The target was an HPr domain-containing protein from Coriobacteriaceae.

Target sequence: MVEFTHVVQGRAGLHARPVAEICSFAGSYDGKITLAFSGQTVSTTDVMGVMGLGARQGDELRFSVEGPDEQSTADRLRAKLESCL

Starting nanobody, numbered sequentially along the chain: EVQLVESGGGLVQPGRSLTLSCAASGFTVSDYVSGWYRQAPGKQRELVAAIIDGYTLYADSVKGRFTISRDNAKNSIYLQMNSLRPEDTALYYCAILIVRRLPSGTTRSYAYWGQGTQVTVSS

All structures and outcomes described here were computed, and none was confirmed by experiment.

The first variant combined Y55E in the nanobody's CDR2 with S109H in CDR3, and it scored about level with the starting design. Y55 had packed against and hydrogen-bonded to target R17, whereas E55 only grazed target A20. H109 gave up the serine's hydrogen bond to the backbone of target G52. Binder D53, however, formed a new salt bridge with R17, which may have offset these losses. The starting design remained the current lead.

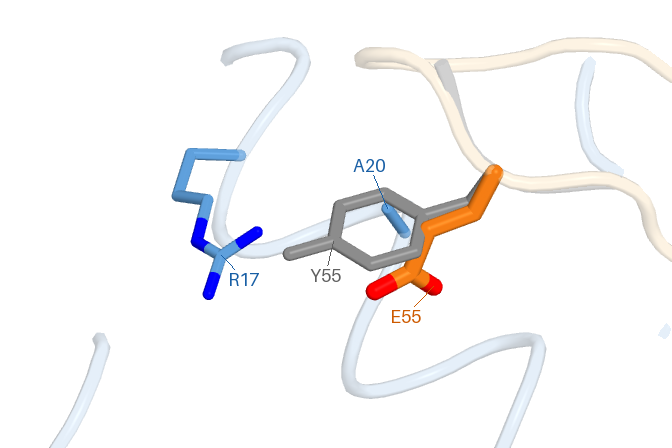
Y55E near target R17 and A20, with the old binder laid onto the new pose, the old side chain in gray, the new one in orange and target residues in blue. Dashes in these pictures mark polar contacts in a single prediction; some don't hold up in repeat predictions, and the text doesn't count them.

Two CDR3 mutations, A95H and V99W, were together predicted to impair binding. A95 had rested against target M48, and V99 had lain at the edge of target M51. Both replacements added considerable bulk near these methionines, so crowding was a plausible cause. The variant could not be placed reliably on the target, leaving its contacts unknown.

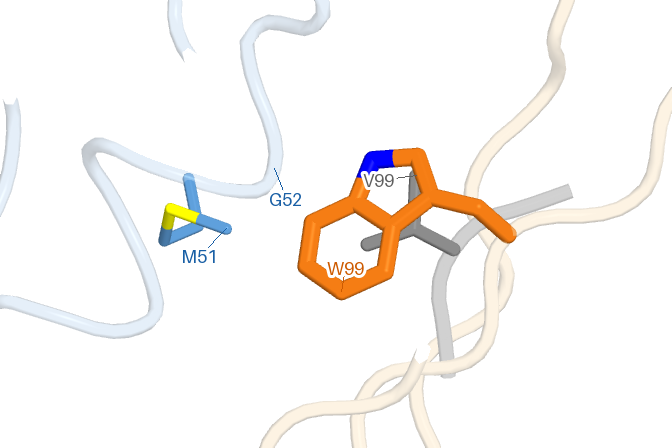
V99W shown with target M51 and G52.

With V33F and G35E in CDR1, the nanobody scored below the current lead. V33 had packed against target M48 and M51, while G35 had lightly touched M48. No dependable pose emerged for the variant. The phenyl ring may have been too large for the valine's space, or the glutamate may have brought an unpaired charge against a nonpolar surface.

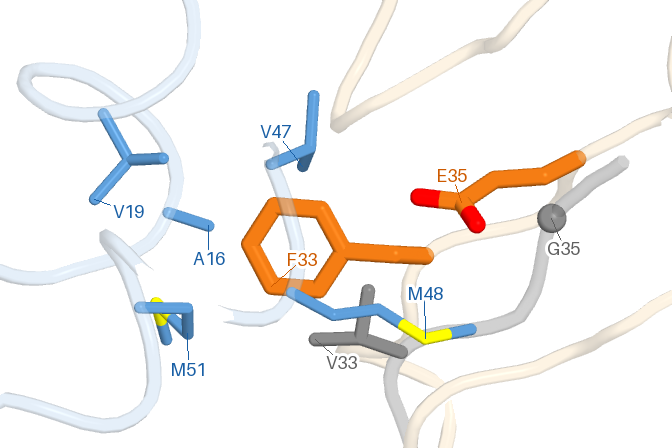
V33F and G35E shown with target A16, V19, V47, M48 and M51.

A variant carrying V33A, I52L and V99Q left predicted binding essentially unchanged. Q99 gained packing against target M51 and a hydrogen bond to its backbone. Meanwhile, A33 kept target M48 but lost M51, and L52 in CDR2 kept target A16, V19 and V47 but lost A20. Gains and losses appeared to cancel, and the variant was not adopted.

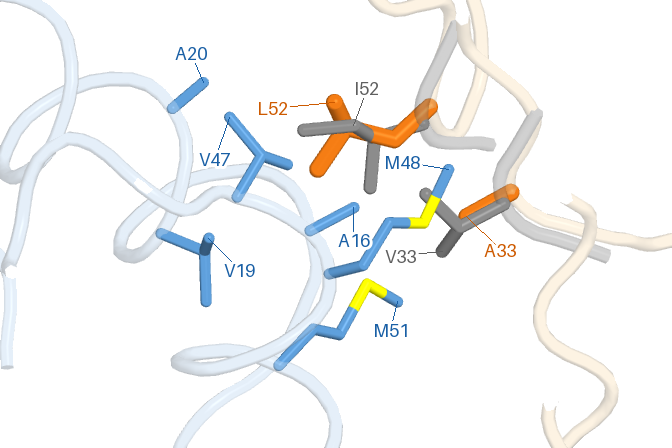
I52L and V33A shown with target A16, V19, A20, V47, M48 and M51.

Introducing L97Y and G105Y into CDR3 was expected to reduce affinity. L97 had lain against both target M48 and M51, while G105 had only brushed target R56. The new binding pose was uncertain. Tyrosine may have fitted the methionines less well than leucine, or the loop may have needed the flexibility of glycine.

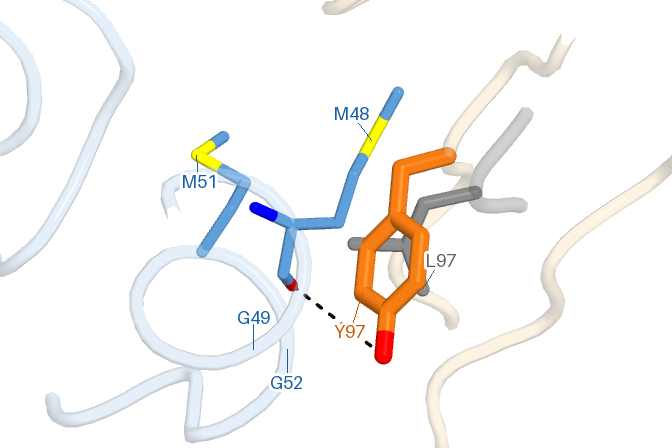
L97Y shown with target M48, G49, M51 and G52.

The modelled interface deteriorated when V33N, A50S and D53Y were made together. In the current lead, V33 had contacted target M48 and M51, A50 had grazed target V47, and D53 had packed against target A16. Asparagine and serine brought polar groups to positions facing hydrophobic residues, where shedding water is costly. That was one possible explanation, but without a trustworthy pose or separate tests no single mutation could be blamed.

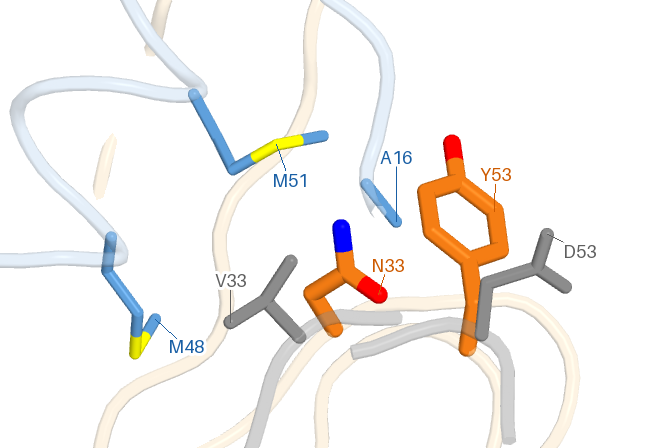
V33N and D53Y shown with target A16, M48 and M51.

The pairing of L97F with T107H was predicted to bind more weakly than the current lead. T107 had made only marginal contact with target G54, whereas L97 had sat on the two target methionines, and the variant found no well-defined pose. A second aromatic replacement at position 97 had now accompanied a loss, suggesting that a rigid ring suited the site poorly, although neither was tested alone.

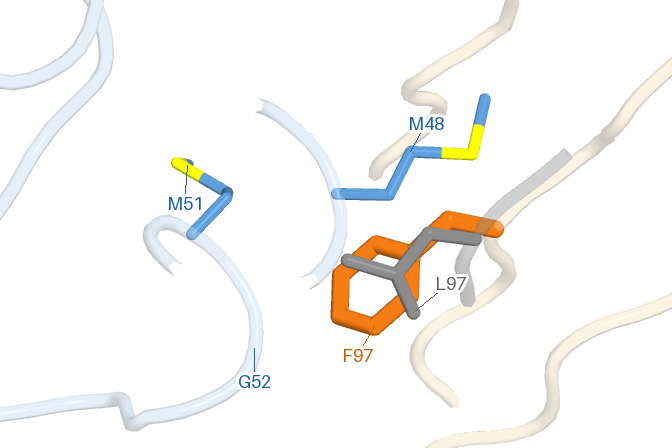
L97F shown with target M48, M51 and G52, with the variant laid onto the earlier design's pose.

L97T, made on its own, scored below the current lead. Threonine is shorter and more polar than leucine and probably could not reproduce its packing against target M48 and M51, though the pose was too uncertain to show this. Here the loss belonged to position 97 alone, so avoiding extra bulk there was not enough.

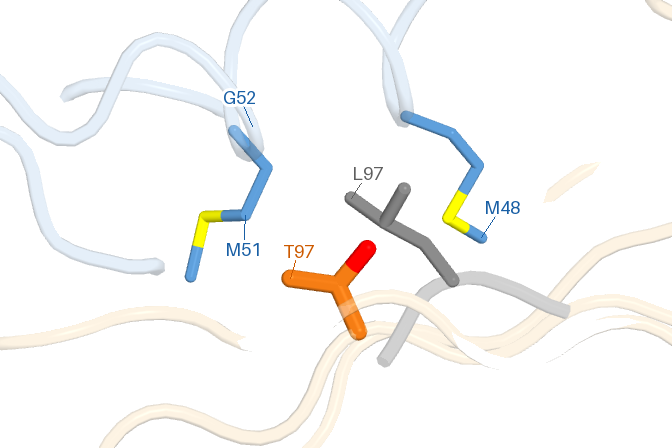
L97T shown with target M48, M51 and G52.

V33W and S34D in CDR1, together with L57V in CDR2, were predicted to impair binding. V33 had packed on the target methionines, S34 had skirted target M48, and L57 had covered target C23, S24 and V47. The new contacts could not be established. An oversized ring at 33, a charge near M48 and a shorter reach at 57 were all possible contributors.

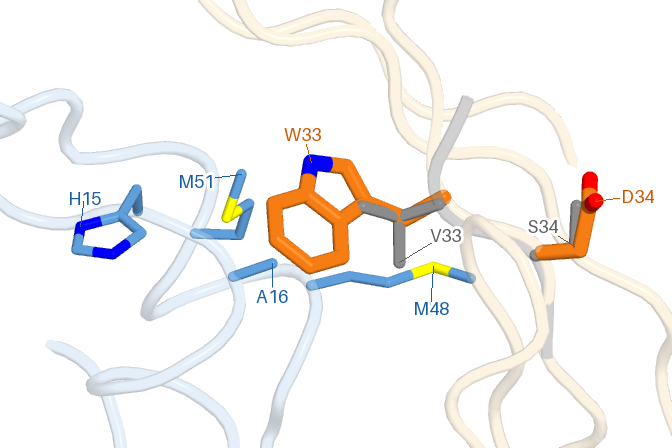
V33W and S34D shown with target H15, A16, M48 and M51, with the variant laid onto the earlier design's pose.

Combining A50D with I96V was expected to reduce affinity. The original residues had made only glancing contacts, A50 with target V47 and I96 with target M48, and the variant had no convincing placement. A carboxylate beside the nonpolar V47 seemed the likelier problem, but its effect was not separated from that of shortening residue 96.

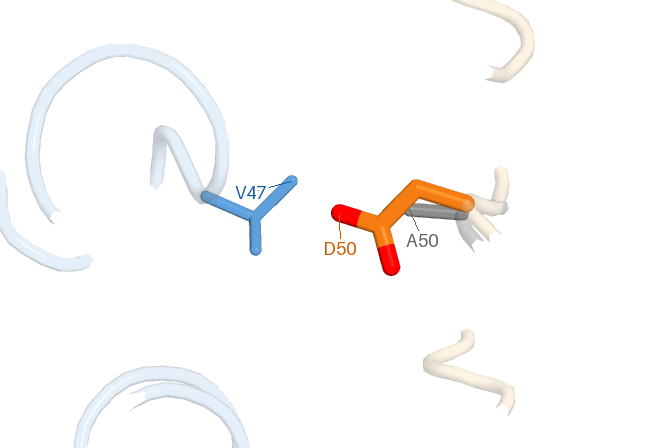
A50D shown with target V47, with the variant laid onto the earlier design's pose.

The single mutation L57F was predicted to improve binding. Phenylalanine retained the leucine's contacts with target C23, S24 and V47 and also reached target A20. Its broad, flat ring probably covered more of this helical surface, where small side chains left room for it. This variant became the current lead.

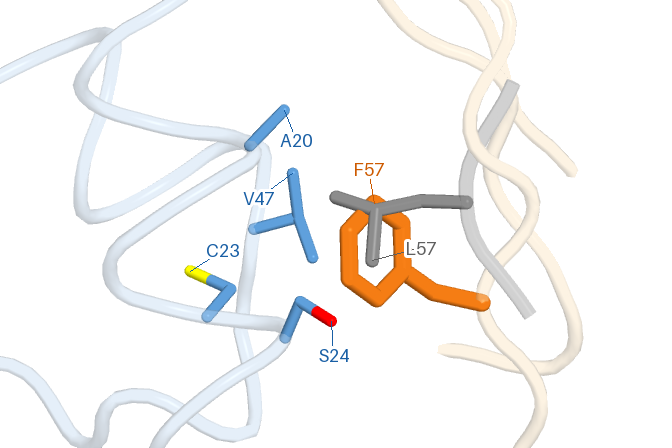
L57F shown with target A20, C23, S24 and V47.

On that background, V33A and T56I scored above the current lead. Alanine withdrew from the valine's packing against target M48 and M51, keeping only a light touch on M48, while binder I52 gained contacts with both. Residue 56 had no consistent target contact before or after. The smaller residue at 33 may have let CDR2 settle onto the methionines, although binder F57 lost target C23 and S24, binder V99 lost M51, and an indirect effect of T56I could not be excluded. Both mutations were carried forward.

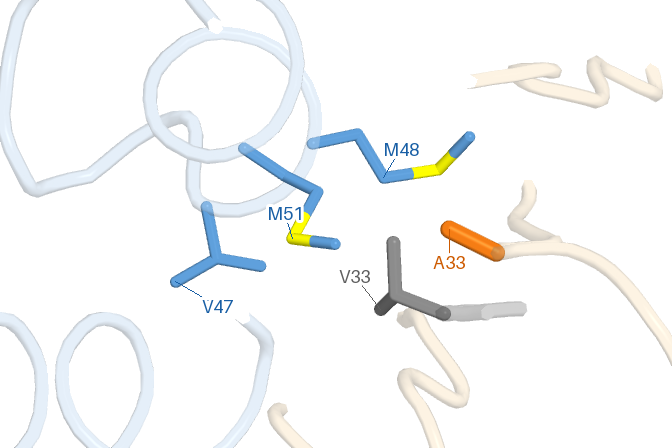
V33A shown with target V47, M48 and M51.

With A33Y and L97I, the modelled interface deteriorated. Y33 reached target M51, but I97 held only target M48, where leucine had contacted M48, M51 and G52. Isoleucine branches closer to the backbone and may have lacked the shape to span that patch, or the tyrosine may have displaced it. Neither mutation was kept.

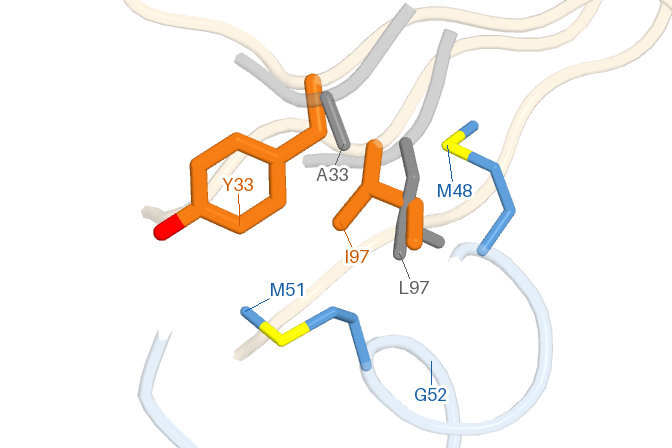
L97I and A33Y shown with target M48, M51 and G52.

The variant with A33W alone was predicted to bind far more weakly. Where alanine had scarcely met target M48, tryptophan packed against target A16 and M51, and binder F57 regained target C23. These added contacts did not explain the large loss. The indole may have kept the surrounding surfaces from fitting closely, an inference consistent with every earlier variant that put an aromatic residue at 33.

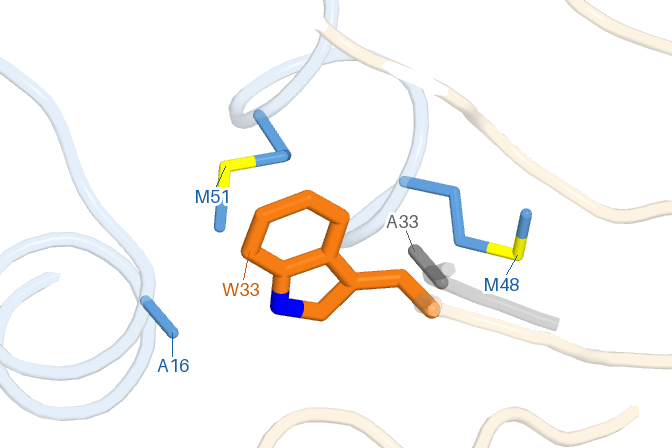
A33W shown with target A16, M48 and M51.

Together, S34T, T106R and A111M were expected to enhance affinity. T106 had merely brushed target R56, whereas R106 formed a salt bridge with target D59. A111 had made no stable contact, but the longer, flexible M111 reached target M48. T34, like the serine before it, only grazed M48. The new charge pair and nonpolar packing were the likeliest sources of the gain, though neither was isolated. All three mutations passed into the current lead.

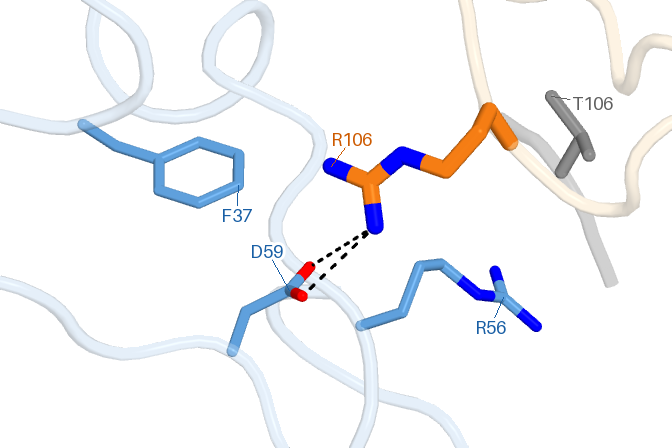
T106R shown with target F37, R56 and D59.

When I52L and V99Q were added to this design, the modelled interface improved. I52 had contacted target A16, V47, M48 and M51, while L52 settled against target V19 and M51. V99 had by then no steady contact, but the glutamine hydrogen-bonded to the backbone of M51. Nearby, binder R101 and T107 gained packing against target R56 and G54, respectively, while binder D53 lost A16. The same two mutations had brought no net change alongside V33A in the starting design, so their value seemed to depend on the surrounding residues. Both were retained.

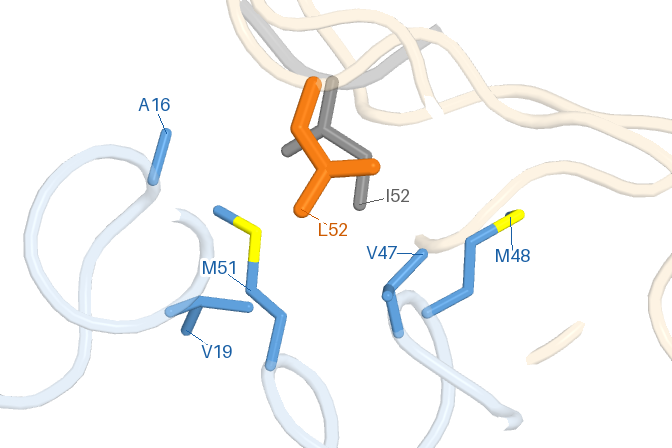
I52L shown with target A16, V19, V47, M48 and M51.

This last variant was the best overall and was predicted to bind far more tightly than the starting nanobody. It carried V33A, S34T, I52L, T56I, L57F, V99Q, T106R and A111M.

Final sequence: EVQLVESGGGLVQPGRSLTLSCAASGFTVSDYATGWYRQAPGKQRELVAAILDGYIFYADSVKGRFTISRDNAKNSIYLQMNSLRPEDTALYYCAILIQRRLPSGRTRSYMYWGQGTQVTVSS

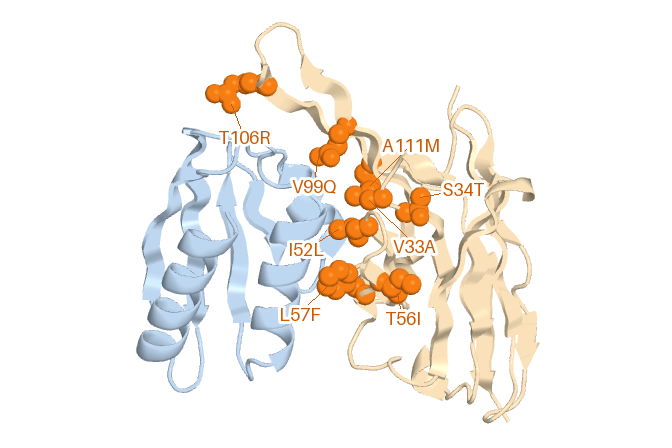
The whole final complex, with the target in pale blue, the binder in pale orange and the side chains that differ from the start as orange spheres.

The predictions favored a binder that surrounded target V47, M48 and M51 with well-fitted nonpolar side chains. In the final design, binder L47, A50, L52, L97 and M111 supplied this cover, and framework Y37 both packed against M48 and hydrogen-bonded to target D46. Aromatic residues suited the target helix running from A16 to S24, where binder Y55 and F57 lay, and L57F was the only gain traced to a single mutation. Around this core, the favored designs made polar contacts from CDR3: Q99 and S109 to the backbone of target M51 and G52, and R106 to target D59.

The predictions also favored a small residue, alanine or valine, at binder position 33 and leucine at 97. They disfavored tryptophan at 33 and threonine at 97 directly. With less certainty, because the mutations came in groups, they argued against other aromatic rings at either position, isoleucine at 97, and acidic residues at binder positions 34, 35 and 50, next to the target's hydrophobic patch.